# Fitting a helical minibinder to a mixed hydrophobic and polar surface

A protein surface that mixes greasy and polar groups poses an awkward problem: a binder has to cover the hydrocarbon without stranding polar atoms away from water. The site studied here, on a dinitrogenase iron-molybdenum cofactor biosynthesis protein from Pseudodesulfovibrio, set phenylalanine, leucine, methionine and proline among amides and charged side chains.

Target sequence: MNTVIAIPSAGPEGLDASIDAHFGHCAMYTLVEVKDGKVEKVDSVPSCPHEQGGCLAPVNYLAEKNVTKLISGGMGFRPLMGFNQAGIEVYHGSGAPTVRQAVDALLKDSLPVFTPDQTCGGGQH

Starting minibinder: DKRIRTVTRYYIMYMVHLSKRIVSIINDGSLSNKEKARLIDETLNEMIDGTELYRDIMRDMLQ

The predicted pose of the binder on its target:
Amino acid sequence: MNTVIAIPSAGPEGLDASIDAHFGHCAMYTLVEVKDGKVEKVDSVPSCPHEQGGCLAPVNYLAEKNVTKLISGGMGFRPLMGFNQAGIEVYHGSGAPTVRQAVDALLKDSLPVFTPDQTCGGGQH
Amino acid sequence: DKRIRTVTRYYIMYMVHLSKRIVSIINDGSLSNKEKARLIDETLNEMIDGTELYRDIMRDMLQ
């Protein structure tokens, strides 16, 4: 019934929060609960550490919050696979500047699914 | 079922993506052979890591 959408965010401003382009380095997640195509609830939660606990710690964190959809501008293959295994569909934010715009685009079926050919490569080599 | 199909599709798409990167490296006339080898080695490490992840998922399903 309800869909819980997570959006990596720069701060706690809810629907007006700026989207953090990279899922692994965001300060917050904005959690947007949608029922019947309408926003019912908005929460902001701190992100969890990802660096030393691996890139899968956020997967479990968001799954425990009943997240089923994630909007992101970038991630690596490991977290992408992890989210999909956990039943979290990942969508590409496509340059939307705010949580509101990203959620509105998702609800209109205007965001593409995040696919492995869009994943970031490794760090410096 | 759908879970195996999805994971496998994503793994194959990733390997295609990395393979295209290797082709791009080979064709880059600005790179020395040593530079090409280094970049290909880094890409192979990503392929190995992705393959290990995919295999771990399959092994977990055997449990």

All structures and binding outcomes here were computed by a predictive model, not measured. Binder positions run from 1 to 63, and every residue mentioned with a higher number belongs to the target. Each candidate was built on the best design so far, called the working design, and compared with it.

## Positions 3 and 42

The first candidate combined R3Q and E42R. On the binder's helix 1, R3 only grazed the target's Q85, while E42 on helix 2 had no lasting contact. The predictions suggested essentially unchanged binding, so neither mutation was kept. Q3 still grazed Q85, and R42 merely brushed H125.

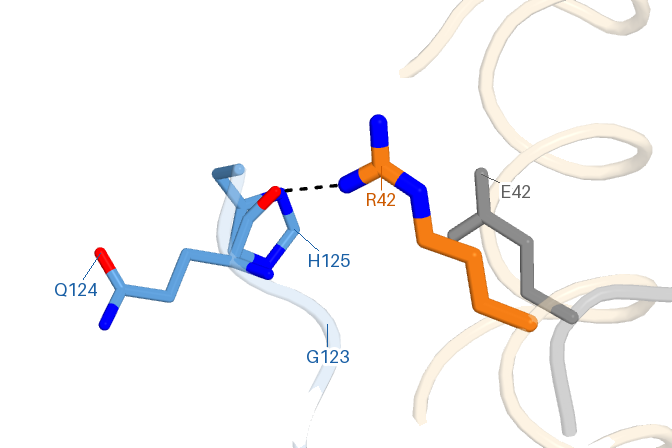
E42R near the target's G123, Q124 and H125, with the old side chain in gray, the new one in orange and target residues in blue. Dashes in these pictures mark polar contacts in a single prediction; the text counts only contacts that most of the models share.

Next came E42R alone, reversing the charge of that unengaged glutamate. It made little difference to predicted binding and was set aside. The arginine found no steady partner, suggesting that position 42 lay outside the functional interface.

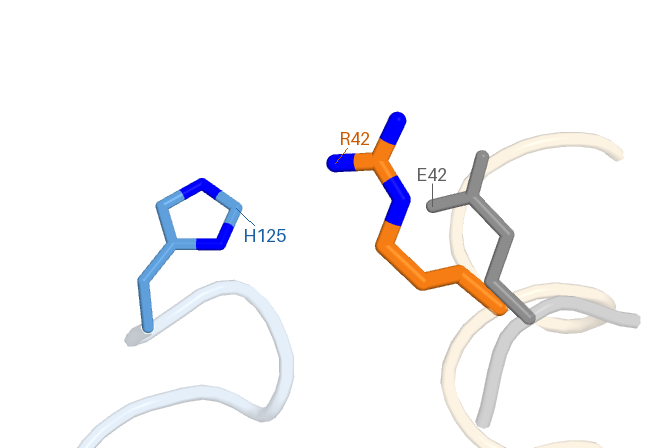
E42R with the target's H125.

## Helix 2 opposite F77 and Q85

G50A and D60Q arrived together. G50 had scarcely reached the target's F77, and D60 had no stable contact. The pair made the predicted interaction far stronger, and both entered the working design.

A50 now packed against F77, and Q60 hydrogen-bonded to Q85. On helix 1, R3 gained a hydrogen bond to the Q85 backbone and contact with G87, and T6 settled against N84. The D49 salt bridge to R78 and the H17 contact with D117 disappeared. Alanine plausibly filled a small gap and steadied the helix, while glutamine offered longer reach and a hydrogen bond donor, but their shares of the gain could not be separated.

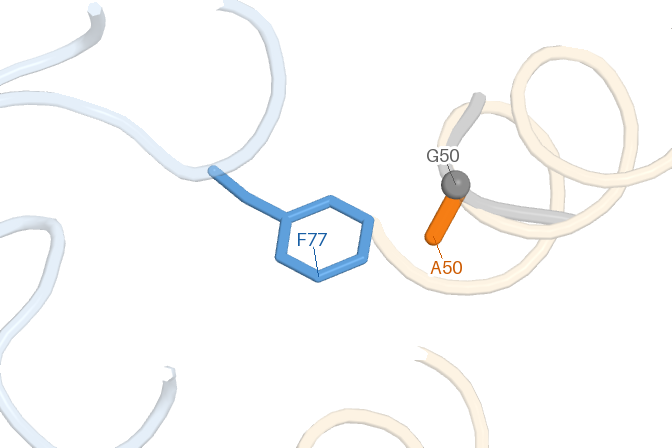
G50A beside the target's F77.

## Helix 1 from M81 to T119

Y10F removed the hydroxyl from a binder tyrosine lying against the target's L80, N84 and P116. This candidate was a weaker predicted binder and was dropped. F10 kept the same neighbors, although the binder's M61 lost touch with Q85. The local contacts did not explain the decline.

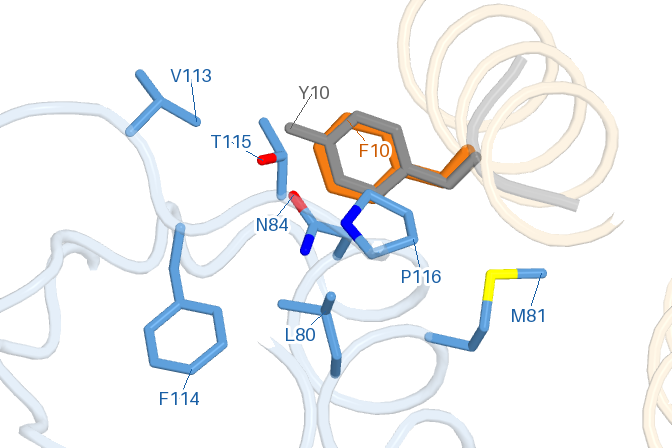
Y10F among the target's L80, M81, N84, T115 and P116.

H17K replaced a histidine that by then had no steady partner. The mutation appeared to help binding in the model and was carried forward. K17 hydrogen-bonded to the backbone of P116 and to T119. A long, flexible side chain tipped with hydrogen bond donors probably reached oxygens that the shorter ring could not.

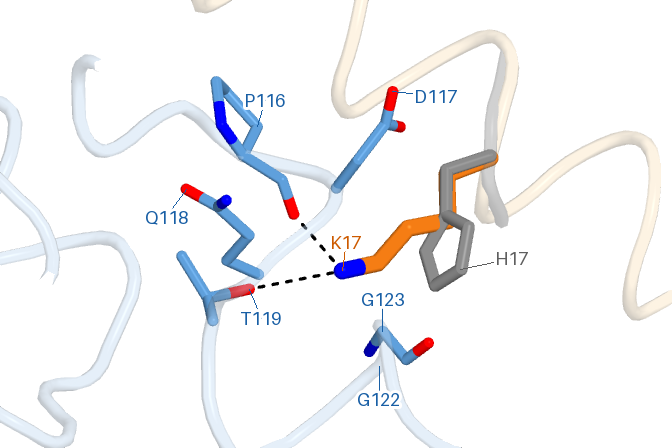
H17K near the target's P116, D117 and T119.

The following candidate paired K17H with N33D, exchanging that hydrogen-bonded lysine and a helix 2 asparagine with no regular target contact. Predicted binding deteriorated sharply, and the working design stood. H17 rested on D117 without the lysine's hydrogen bonds, and D33 remained unengaged. Helix 1 also lost packing from R3 to G87, V7 to N84 and Y10 to T115. Losing the lysine likely mattered, though N33D may have added to the cost.

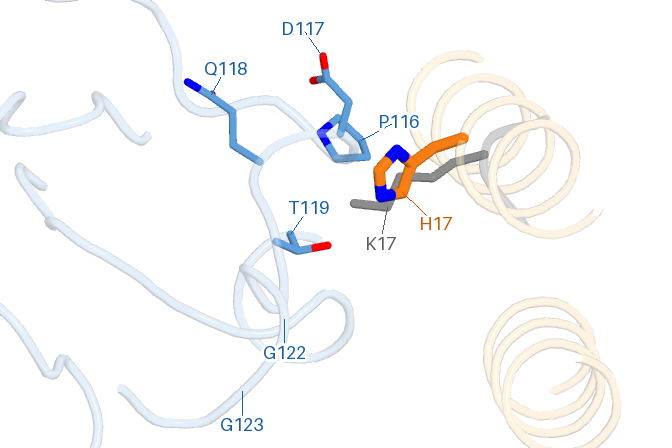
K17H near the target's P116, D117 and T119.

V7T and M61H altered a valine packed against the target's M81 and N84 and a methionine resting on Q85. The calculation suggested much poorer binding, so both were discarded. T7 stayed on M81 and hydrogen-bonded to N84 and Q85, but H61 hardly reached Q85. Y10 lost N84 and T115, and R3 lost G87. Whichever mutation was responsible, the new hydrogen bonds apparently did not make up for the lost packing.

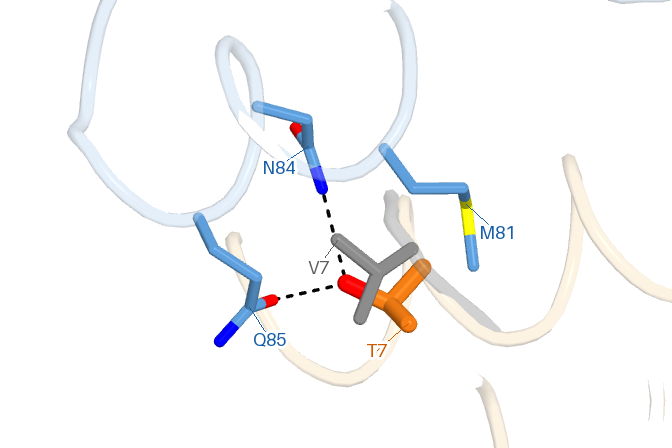
V7T against the target's M81, N84 and Q85.

## The aromatic side chains facing P116

Consider Y14R, at a binder tyrosine that spanned the target's F77 and P116. It hurt predicted binding and was not retained. R14 reached F77 but not P116, M13 came away from T115, and K17 lost its hydrogen bonds. A ring at position 14 probably helped hold this stretch of helix against the target.

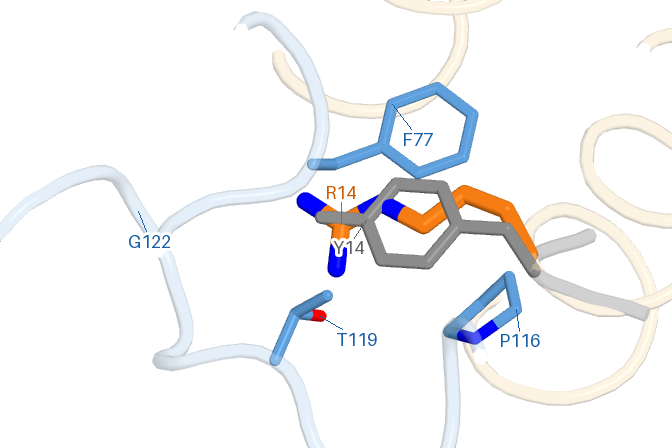
Y14R with the target's F77, P116 and T119.

Y10F and Y14F then removed both hydroxyls at once. Y10 had been touching L80, N84, T115 and P116, while Y14 lay on F77 and P116. The modelled interaction grew stronger, and this became the working design.

Both phenylalanines kept their predecessors' contacts, so the contacts alone did not explain the gain. Shedding a hydroxyl can lower the cost of burying a ring. Yet Y10F alone had scored worse in the earlier H17 background, so the benefit could have come from Y14F, from the pairing, or from the changed surroundings.

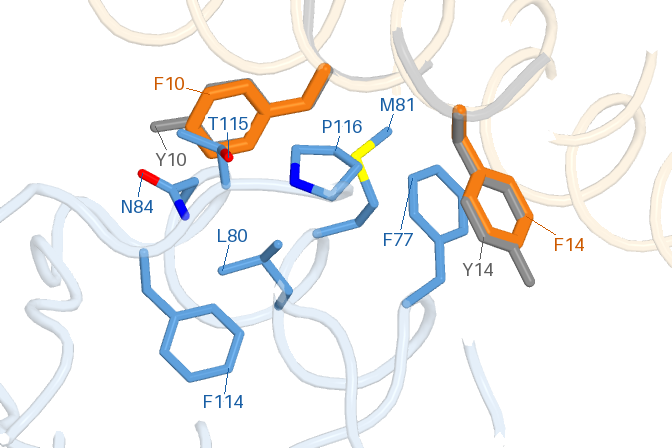
Y10F and Y14F with the target's F77, L80, N84, T115 and P116.

Another candidate carried F10Y and A50I. F10 sat against L80, N84, T115 and P116, and A50 against F77. It was a far weaker predicted binder and went no further. Y10 kept those contacts and added a hydrogen bond to the F114 backbone, and I50 still touched F77, but M13 lost T115. Isoleucine may have been too bulky for a spot that accommodated alanine, although it was never tested alone.

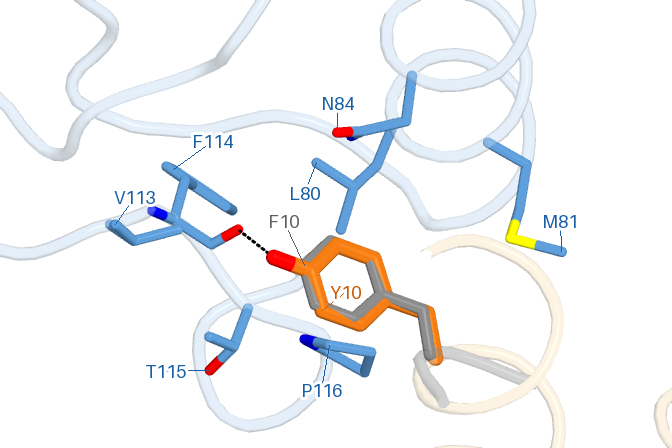
F10Y with the target's L80, N84, F114, T115 and P116.

F10V and F14V shrank the two rings that together covered F77, L80, N84, T115 and P116. The pair appeared very damaging to modelled binding and was rejected. The model could no longer place the binder with confidence. Short, branched valines presumably could not cover the same surface, and they also favor helices less.

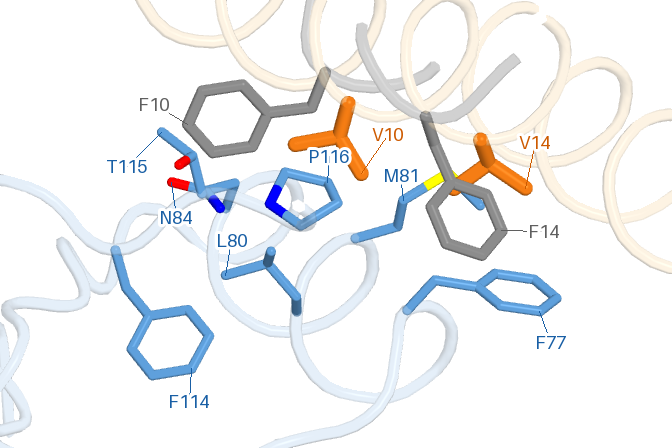
F10V and F14V with the target's F77, L80, N84, T115 and P116.

F10Y was also tried with K17H, changing the ring that lay between L80 and P116 and the lysine bonded to P116 and T119. Predicted binding fell steeply, and the working design stayed. Y10 missed T115, while H17 leaned on D117 without the lysine's hydrogen bonds. V7 picked up Q85 as M61 lost it. The result fitted the earlier preference for lysine, but left the tyrosine's share uncertain.

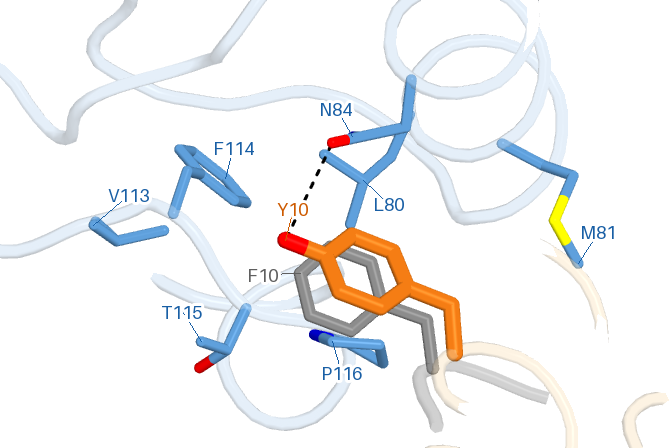
F10Y among the target's L80, M81, N84, T115 and P116.

## Helix 2 over F77, R78 and M81

E46V and L53D changed a glutamate with no consistent target contact and a leucine nestled against F77, R78 and M81. The prediction pointed to much poorer binding, and neither was adopted. No reliable bound arrangement emerged. Burying a short carboxylate beside phenylalanine and methionine was the likelier problem, even with R78 nearby, though E46V could have contributed.

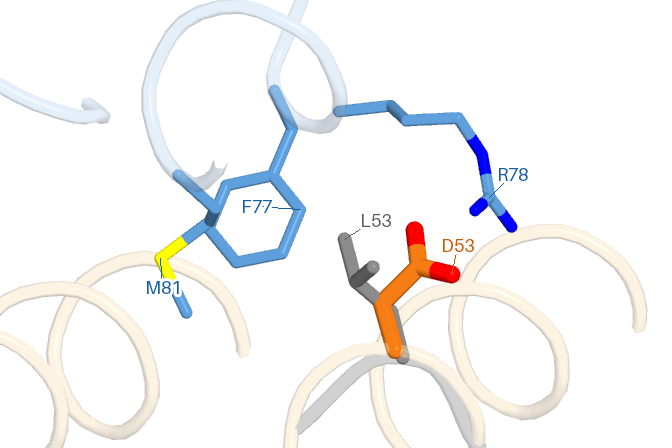
L53D laid onto the earlier design's pose, with the target's F77, R78 and M81.

Now take E42V with L53K, which replaced the unengaged glutamate at 42 and the same leucine. This combination badly hurt predicted binding and was left behind. V42 found no steady partner, and K53 kept R78 and M81 but lost F77. The binder's Y11 gained contact with F77 and D49 packed and formed a salt bridge with R78, while M61 lost Q85. Both charged replacements came with second mutations, but together they suggested that position 53 needed a nonpolar side chain.

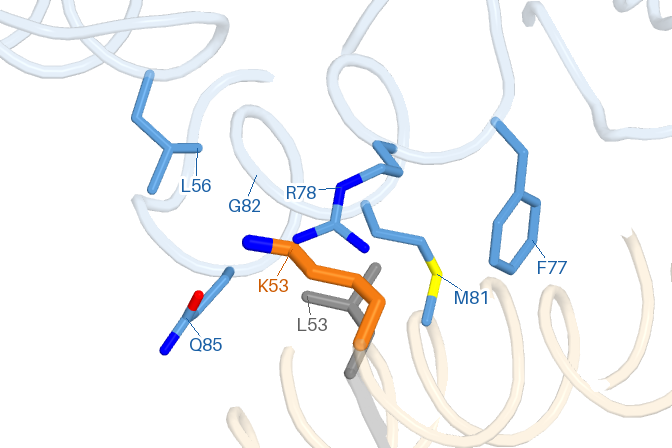
L53K against the target's F77, R78 and M81.

## Positions 10, 17 and 54

F10W enlarged the binder ring that touched L80, N84, T115 and P116. It made the computed interaction far weaker, so phenylalanine remained. W10 gained M81 but lost T115. Near the start of helix 1, K2 lost its salt bridge to E89, R3 left G87 and T6 left N84, although D49 paired with R78 again. The larger ring seemed to lever that end of the helix away.

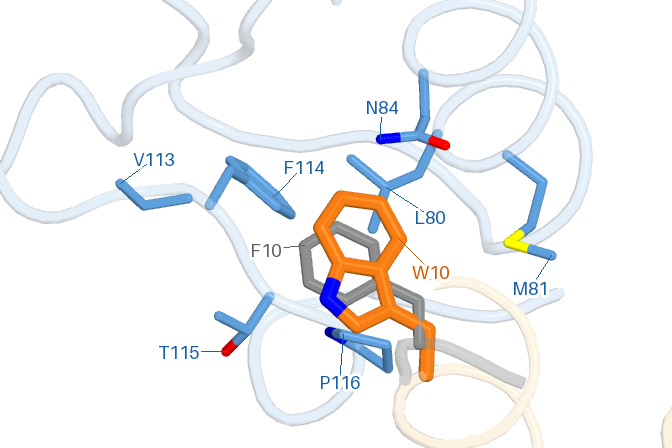
F10W among the target's L80, M81, N84, T115 and P116.

F10A cut the same well-packed ring back to a methyl group. This candidate was a much weaker predicted binder and was discarded, with no dependable pose to inspect. Since alanine suits helices well, the likely cause was the loss of the ring's packing surface.

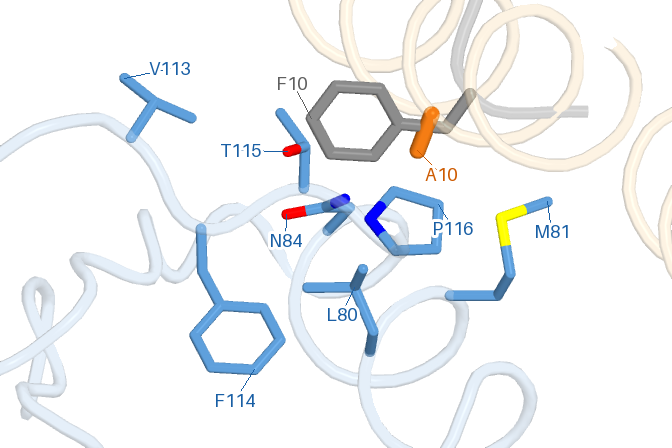
F10A with the target's L80, M81, N84, T115 and P116.

K17R came with Y54I. K17 had been hydrogen-bonded to the P116 backbone and T119, whereas Y54 only skimmed M81. The pair seemed to harm predicted binding severely and was not kept. R17 preserved those bonds and added one to the T119 backbone, I54 still skimmed M81, and M61 lost Q85. These small shifts did not explain so large a drop, and neither mutation could be singled out.

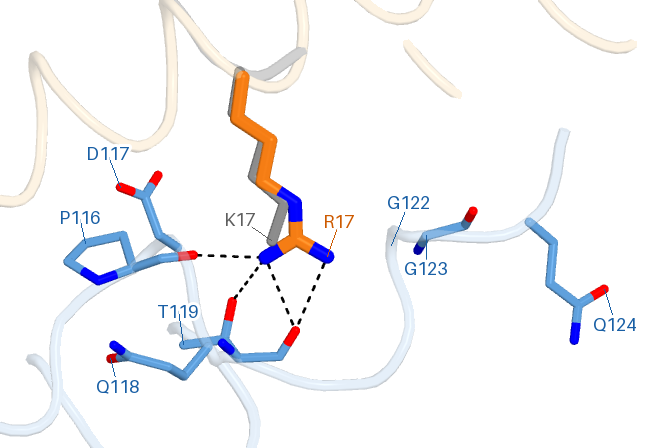
K17R near the target's P116, D117 and T119.

## The complete interface

The best design carried Y10F, Y14F, H17K, G50A and D60Q. Its predicted binding was far better than that of the starting design, and its interface was modelled with confidence.

Final sequence: DKRIRTVTRFYIMFMVKLSKRIVSIINDGSLSNKEKARLIDETLNEMIDATELYRDIMRQMLQ

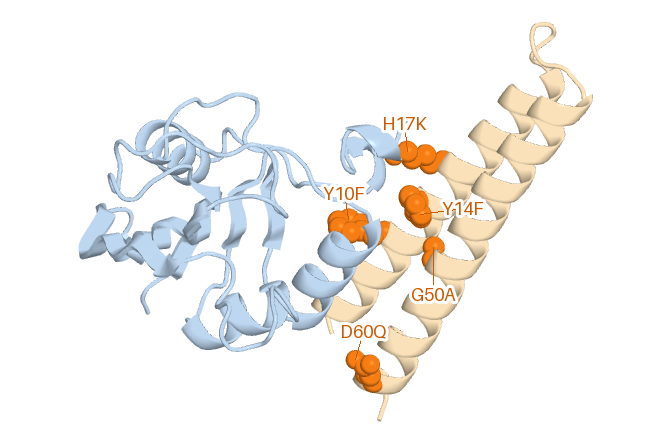
The final complex, with the target in pale blue, the binder in pale orange and side chains that differ from the start as orange spheres.

The predictions favored a closely fitted hydrophobic center. Binder position 10 needed a six-membered aromatic ring against the target's L80, N84, T115 and P116, with alanine too small and tryptophan apparently too large. Position 14 favored a ring spanning F77 and P116, and phenylalanine at both positions was the best combination tried. The best design supported these rings with V7 on M81 and N84, M13 on T115 and P116, a small A50 on F77, L53 across F77, R78 and M81, I57 on M81 and Q85, and M61 on Q85.

Around that center, the model favored long polar side chains. Lysine at 17, reaching the P116 backbone and T119, had the clearest evidence. Q60 bonded to Q85 but was introduced only alongside A50, while R3 met the Q85 backbone and K2 paired with E89.

The predictions argued against shrinking the rings or putting arginine at 14. Less directly, since those mutations came in pairs, they disfavored charge at 53, bulk at 50 and polar replacements at 7 and 61. Extra hydrogen bonds or a salt bridge to R78 did not rescue candidates that gave up packing elsewhere.